Q: The target is the chi subunit of DNA polymerase III, from Gammaproteobacteria.

Target sequence: MSKKQVDFYLISNRLRDAKYKLASRLANKLSRLDKKALIITDSKEQTEHLSQIMWSFRDSSFLAHERIDQLESQAEIAKRYKQGLNFVVIGDALSVSAEILENNFSVMINLASEVPIYSHHFERVAEIVESDDSEKKAARTRYKHYQGEGFSIETHSLEL

Starting nanobody, numbered sequentially: QVQLQESGGGLVQSGGSLRLSCAASRNLSGYLMVGWYRQAPGNQRELVASILNEGLPYYVDSVKGRFTISRDIAENTVYLQMNSLNPEDTAVYYCKGYLQEGNTLSAYWGKGTQVTVSS

Backbone model:
């Protein structure tokens, strides 16, 4: 039986760049477990912003990642994983091709306003919702989408 | 005007096969993904299989190994080959297409085709 699951992380406090910071923390945890993460954004601009946060993730460290929009060939991702490299893949929803999807990511972390059309390719999805009303409204629509795709859904409230 | 039209449903005995077609009224290459869904009486529509524009398929566990999704760009058609059918596959089957126009994706549903598997 399918065990597809979505975890909605509801950030209760106002914090600059809260969703990008939480996505980075989740991806870092997955990297420490040798698990592959894919982070989806709405645009190249958001991908660049996330990348800047990941490069300065901690005072003395960074979170290794590859931007889909900077690759000459998306096939390079699989090659680097086969070499044993550990990194997060990030990109906007429309930049993801079949070559990216074939890497058996453990989690798709969604920062986009809509659910990516390929979400059913993932056994685990992390959804991040900031506290403002427009984010909550968009998140309700995404919640309904996952229900229609047969995901089990859990919600987690947290202060970041 | 964008339309998707399913065909190929019908009555078949358990163990039999059917091939469903989803014909697009517009160029199929503009669809980033096409999926087949099914709805049995009293149930919600559920995903059965999907195929990306690049040809990467997806199947739910209950049909994996028995169903094959494919696309024919020249015919503007997506096919669902259904083998080793059993009565639990009885449902109305719908195709759903995600058409890209610029930076916008729009979803379109077909009207459905009935598949009935008798014991």
């Amino acid at each position: 039986m399918s065990k597809k699951q979505v975890d909605f992380y509801l950030i209760s406090n106002r914090l600059r760049d809260a969703k990008y910071k939480l996505a980075s923390r989740l991806a870092n945890k997955l990297s420490r477990l040798d698990k592959k993460a894919l982070i989806i954004t709405d645009s190249k601009e958001q991908t660049e912003h996330l990348s800047q946060i990941m490069w300065s993730f901690r005072d003395s460290s960074f979170l290794a990642h590859e931007r889909i929009d900077q690759l000459e060939s998306q096939a390079e991702i699989a090659k680097r994983y086969k070499q044993g490299l550990n990194f997060v893949v990030i990109g906007d929803a429309l930049s993801v091709s079949a070559e990216i999807l074939e890497n058996n990511f453990s989690v798709m972390i969604n920062l986009a306003s809509e659910v990516p059309i390929y979400s059913h390719h993932f056994e685990r999805v992390a959804e991040i919702v900031e506290s403002d009303d427009s984010e909550k409204k968009a998140a309700r629509t995404r919640y309904k989408h996952y229900q229609g795709e047969g995901f089990s859904i859990e919600t987690h409230s947290l202060e970041l | 005007q964008v339309q998707l039209q399913e065909s190929g449903g019908g009555l078949v005995q358990s163990g039999g096969s059917l091939r469903l077609s989803c014909a697009a009224s517009r160029n199929l290459s503009g669809y980033l993904m096409v999926g087949w869904y099914r709805q049995a009486p009293g149930n919600q529509r559920e995903l059965v299989a999907s195929i990306l524009n690049e040809g990467l398929p997806y199947y739910v566990d209950s049909v994996k190994g028995r169903f094959t999704i494919s696309r024919d760009i020249a015919e503007n058609t997506v096919y669902l080959q259904m083998n080793s059918l059993n009565p639990e596959d009885t449902a109305v089957y719908y195709c759903k297409g995600y058409l890209q126009e610029g930076n916008t994706l729009s979803a379109y549903w077909g009207k459905g085709t009935q598949v009935t598997v008798s014991s």

A: All structures and outcomes here are computed predictions, with nothing measured experimentally.

Q: What happens with glycine in place of the binder's Tyr58, a CDR2 residue lying against target Lys4, His120 and His121?

A: The variant is a far poorer predicted binder, with no reliable placement on the target. Glycine has no side chain, so it probably leaves bare the surface the ring covered.

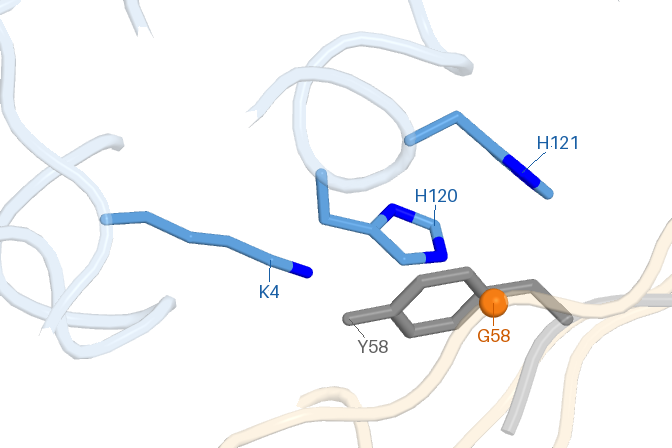
Glycine in place of Tyr58 (old side chain gray, new residue orange), with target Lys4, His120 and His121 in blue. In every panel, a dashed line is a polar contact in that particular model; some don't hold up in repeat predictions, and the text doesn't count them.

Q: CDR3's Leu105 touches target Leu94 and Ile117. What about phenylalanine there?

A: It comes out far behind in the prediction, and its pose is uncertain. The patch is hydrophobic, but a rigid ring may fit it less well than leucine.

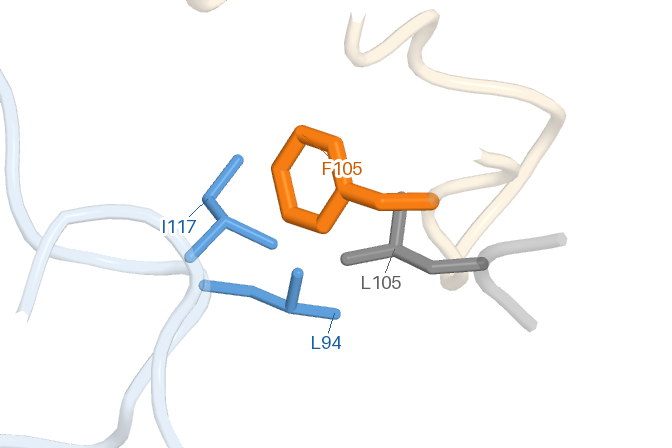
Phenylalanine in place of Leu105, with target Leu94 and Ile117.

Q: And tryptophan in place of Glu54? This CDR2 glutamate touches target Ser97 and Ala98, hydrogen-bonding to the latter's backbone.

A: The change is predicted to be very harmful. No convincing complex emerges, perhaps because tryptophan is bulky and cannot reproduce that bond.

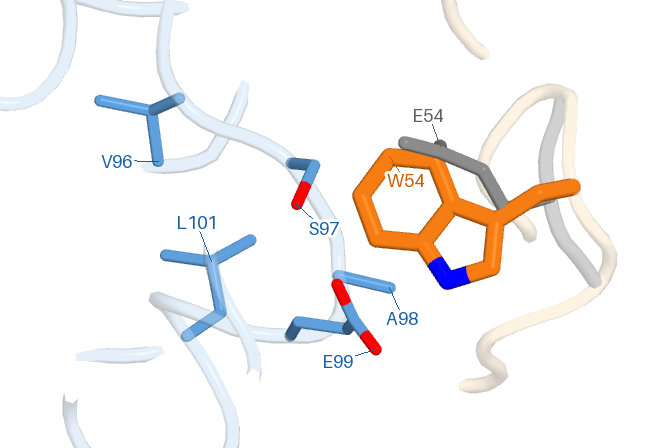
Tryptophan in place of Glu54, overlaid on the parent's pose near target Ser97 and Ala98.

Q: How does aspartate fare in place of CDR3's Asn103, which only grazes target Leu94?

A: It scores above the starting design, and this variant becomes the parent sequence. The aspartate makes no lasting target contact, so the contacts don't explain the gain.

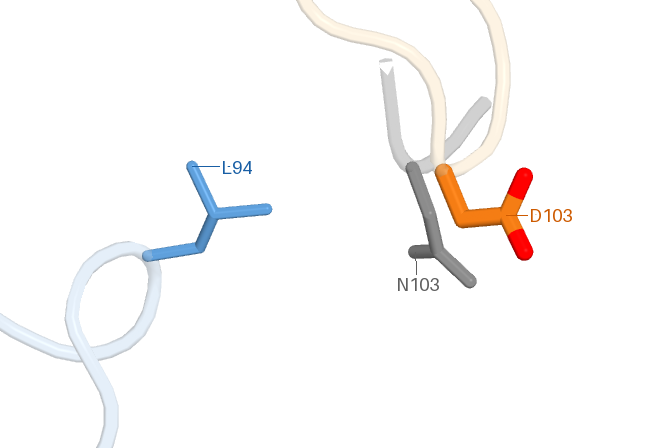
Aspartate in place of Asn103, with target Leu94.

Q: What about leucine in place of Met33, in CDR1 against target Ile117 and His120?

A: This is expected to be a weaker binder than the parent sequence. Leucine touches both residues too, and binder Asp61 picks up target Met1, so the cause is unclear.

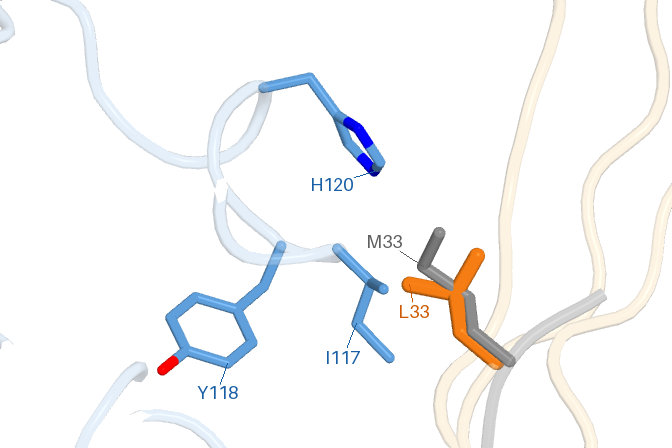
Leucine in place of Met33, with target Ile117, Tyr118 and His120.

Q: Ser29 in CDR1 has no regular target contact. What does leucine do there?

A: The variant scores below the parent sequence. Leucine finds no partner either, so any effect is probably indirect.

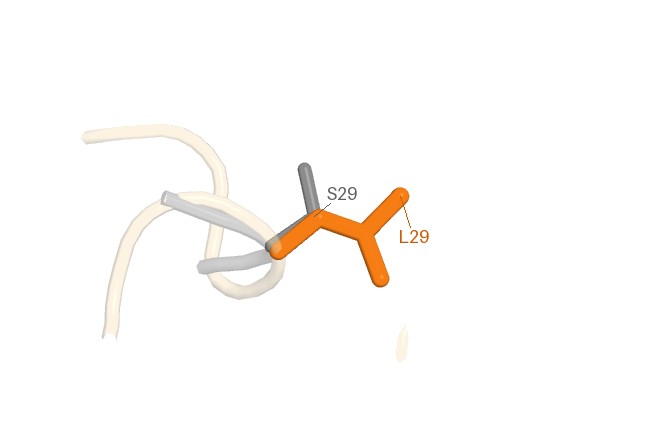
Leucine in place of Ser29, with no target residue close enough to draw.

Q: Suppose isoleucine goes in place of both Leu32 and Leu52, and tyrosine in place of Leu56. CDR1's Leu32 touches target Ile117; in CDR2, Leu52 touches target Ala98, and Leu56 meets target Ala98, Leu101, Glu102 and His121.

A: Together they make a much poorer predicted binder, lacking a dependable pose. Reshaping these leucines may spoil a close fit, though no one change can be blamed.

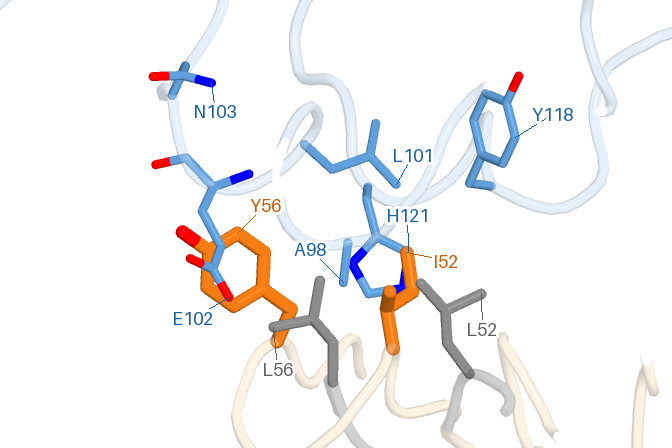
Tyrosine in place of Leu56 and isoleucine in place of Leu52, near target Ala98, Leu101, Glu102 and His121.

Q: What about just lysine in place of Leu52, against target Ala98?

A: It scores far below the parent sequence, with no clear docking position. A charged group is probably ill suited to alanine's nonpolar surface.

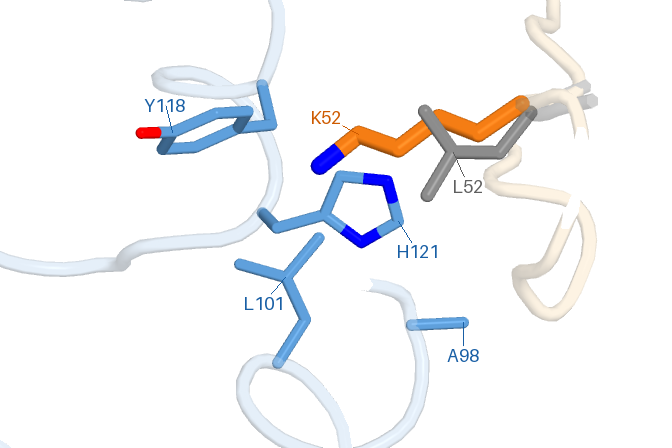
Lysine in place of Leu52, overlaid on the parent's pose near target Ala98 and Leu101.

Q: Now take isoleucine in place of Leu52, valine in place of Leu56 and alanine in place of Pro57. Both CDR2 leucines touch target Ala98, Leu56 also reaches target Leu101, Glu102 and His121, and the proline brushes that histidine.

A: The variant comes out well behind in the prediction. Ile52 adds target Leu101, Tyr118 and His121, while Val56 keeps only Glu102 and His121, and Ala57 still brushes His121. Binder Ser50 gains a hydrogen bond to target His121 and binder Asn53 meets Ala98, but binder Glu54 leaves Ala98 and framework Tyr37 loses its bond to target Glu149. The new contacts apparently don't compensate.

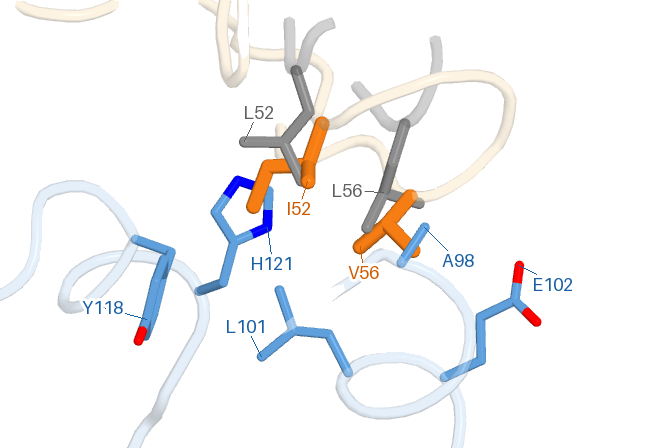
Valine in place of Leu56 and isoleucine in place of Leu52, near target Ala98, Leu101, Glu102 and His121.

Q: And proline in place of Leu105, which in this parent sequence rests on target Ile117?

A: A much weaker binder is expected, and the pose is unresolved. Proline has less reach and may distort CDR3; with phenylalanine's result, this suggests leucine's shape matters.

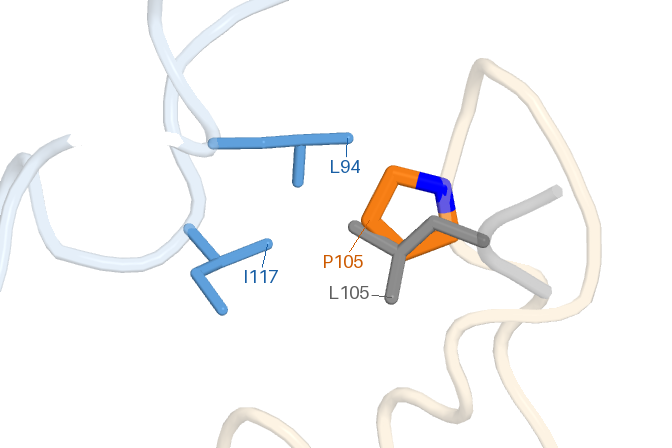
Proline in place of Leu105, overlaid on the parent's pose near target Leu94 and Ile117.

Q: How about glutamine in place of Leu52, beside target Ala98?

A: The prediction puts it far behind, without a trustworthy pose. Glutamine is neutral, so the trouble it shares with lysine is probably polarity or the loss of leucine's shape.

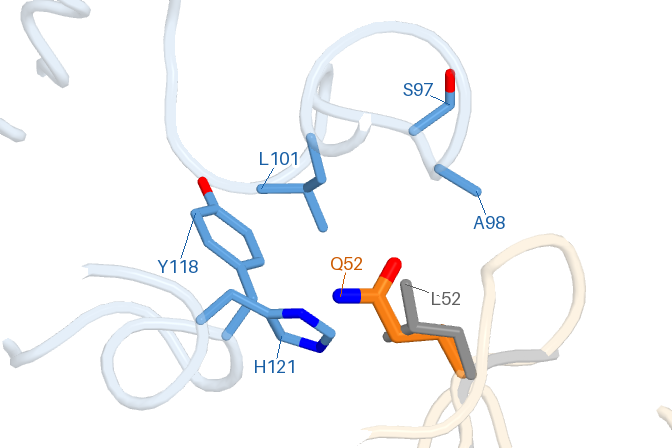
Glutamine in place of Leu52, overlaid on the parent's pose near target Ala98 and Leu101.

Q: Consider leucine in place of Met33, aspartate in place of Glu54 and threonine in place of Asp103. Met33 touches target Ile117 and His120, Glu54 touches target Ala98, and Asp103 has no steady partner.

A: The combination is predicted to be very harmful and yields no credible complex. Leu33 was already unfavorable alone, and the shorter Asp54 might not reach the target, but their shares can't be separated.

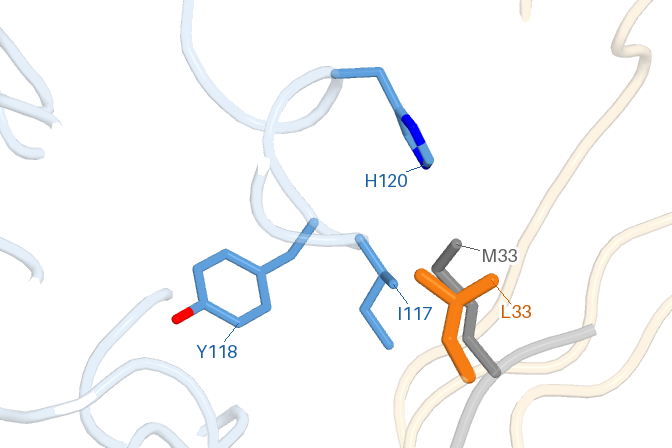
Leucine in place of Met33, with target Ile117, Tyr118 and His120.

Q: What of aspartate in place of Pro57, which skims target His121?

A: It is predicted to be harmless, scoring about level, and the parent sequence stays. Aspartate skims the same histidine, though binder Leu32 loses target Ile117 and binder Tyr58 stops packing against target Lys4. Position 57 seems peripheral enough to tolerate a charge.

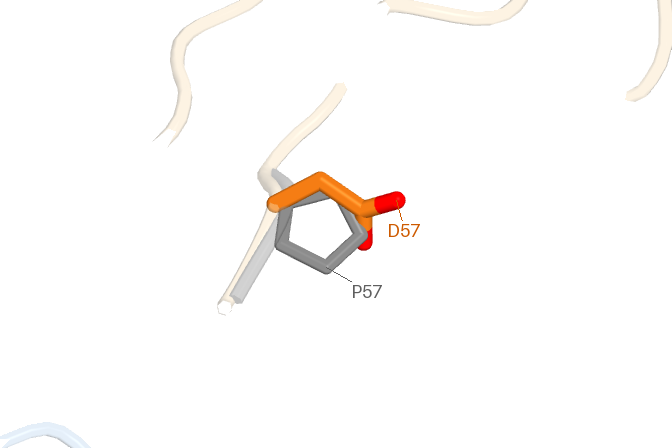
Aspartate in place of Pro57, with no target residue close enough to draw.

Q: And threonine in place of Tyr58? Here the tyrosine hydrogen-bonds to target Lys4 and lies against it, His120 and His121.

A: This variant is a far poorer predicted binder, with no settled pose. Threonine keeps a hydroxyl but, like glycine, presumably lacks the ring's reach and breadth.

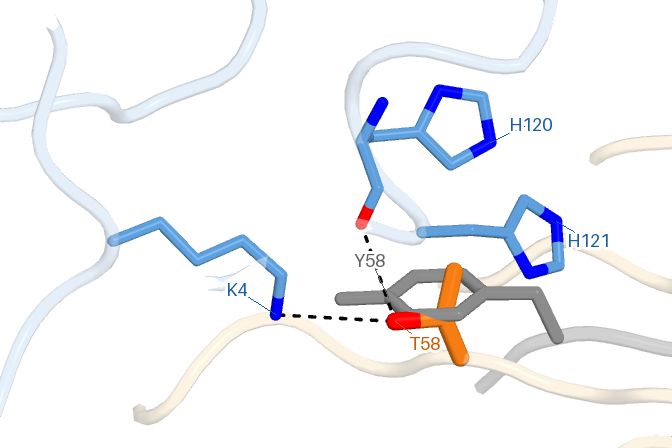
Threonine in place of Tyr58, with target Lys4, His120 and His121.

Q: What about glutamate in place of Leu32, glycine in place of Leu52 and isoleucine in place of Leu105? Leu52 touches target Ala98, and the other two touch target Ile117.

A: The variant scores far below the parent sequence and cannot be placed reliably. Removing the side chain at 52 is a plausible cause, given the other results there, but it isn't isolated.

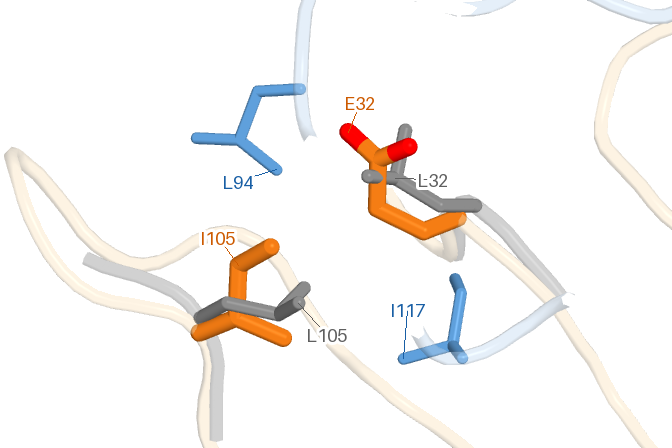
Isoleucine in place of Leu105 and glutamate in place of Leu32, overlaid on the parent's pose near target Leu94 and Ile117.

Q: Take phenylalanine in place of Pro57, tryptophan in place of Tyr58 and isoleucine in place of Leu105. The proline grazes target His121, the tyrosine meets target Lys4, His120 and His121, and the leucine touches target Ile117.

A: It is expected to be a much weaker binder, and its pose is in doubt. Two large neighboring rings may crowd CDR2, though Ile105 could also be responsible.

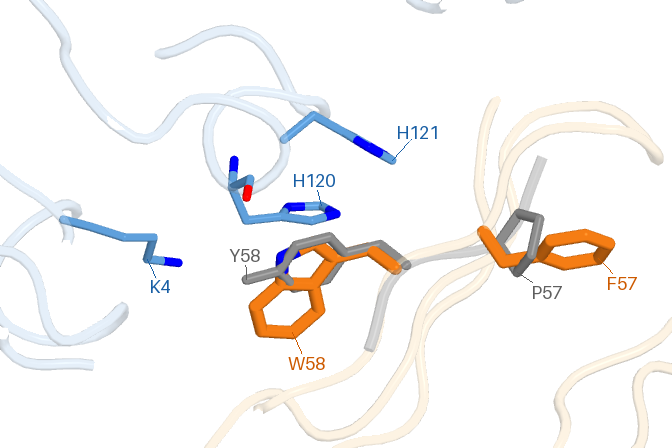
Tryptophan in place of Tyr58 and phenylalanine in place of Pro57, near target Lys4, His120 and His121.

Q: What about arginine in place of Leu32, leucine in place of Met33 and aspartate in place of Ser106? Both CDR1 residues touch target Ile117, Met33 also touches target His120, and CDR3's Ser106 has no regular contact.

A: This variant comes out far ahead in the prediction and becomes the parent sequence. Arg32 still rests on target Ile117 and adds a hydrogen bond to the backbone of target Val96. Leu33 keeps only Ile117, Asp106 has no steady partner, and binder Leu105 regains target Leu94. Arginine's nonpolar stem and hydrogen-bonding tip plausibly suit this spot, but no variant tests it alone. Leu33, unfavorable by itself, may simply be carried along.

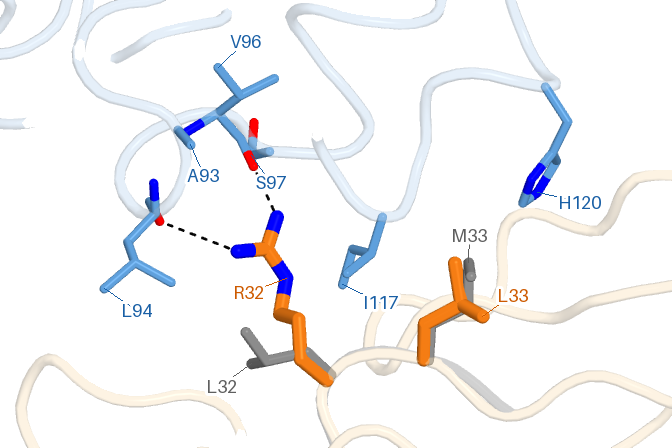
Arginine in place of Leu32 and leucine in place of Met33, near target Leu94, Val96, Ile117 and His120.

Q: Which design is best overall?

A: That one, carrying Arg32, Leu33, Asp103 and Asp106. It is a far better predicted binder than the start, with a confidently modelled interface.

Final sequence: QVQLQESGGGLVQSGGSLRLSCAASRNLSGYRLVGWYRQAPGNQRELVASILNEGLPYYVDSVKGRFTISRDIAENTVYLQMNSLNPEDTAVYYCKGYLQEGDTLDAYWGKGTQVTVSS

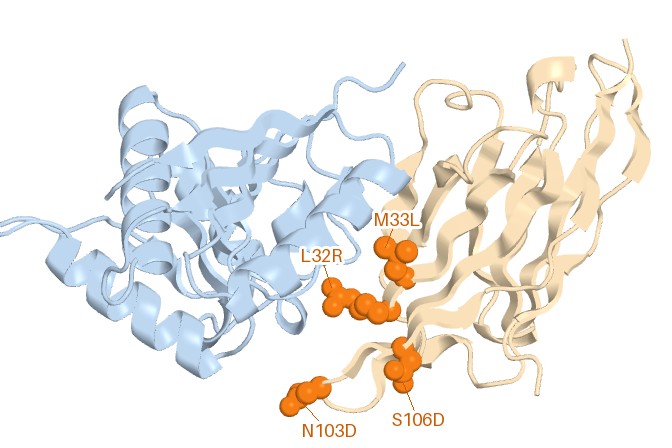
The final complex, with target pale blue, binder pale orange and side chains that differ from the start as orange spheres.

Q: What does this target want from a binder?

A: The predictions favor nonpolar cover for target Ile117, from binder positions 32, 33, 98 and 105, with leucine at 105 also reaching target Leu94. The best design adds arginine at 32, bonding to the target's Val96 backbone.

In CDR2 they favor leucine at 52 and 56 around target Ala98, glutamate at 54 for its backbone, and tyrosine at 58 across target Lys4, His120 and His121. Binder Leu47 and Ser50, never varied, also hold target His120.

They disfavor small residues at 58, lysine or glutamine at 52, tryptophan at 54, and phenylalanine or proline at 105. Aspartate appears acceptable at the margins, at binder positions 57, 103 and 106.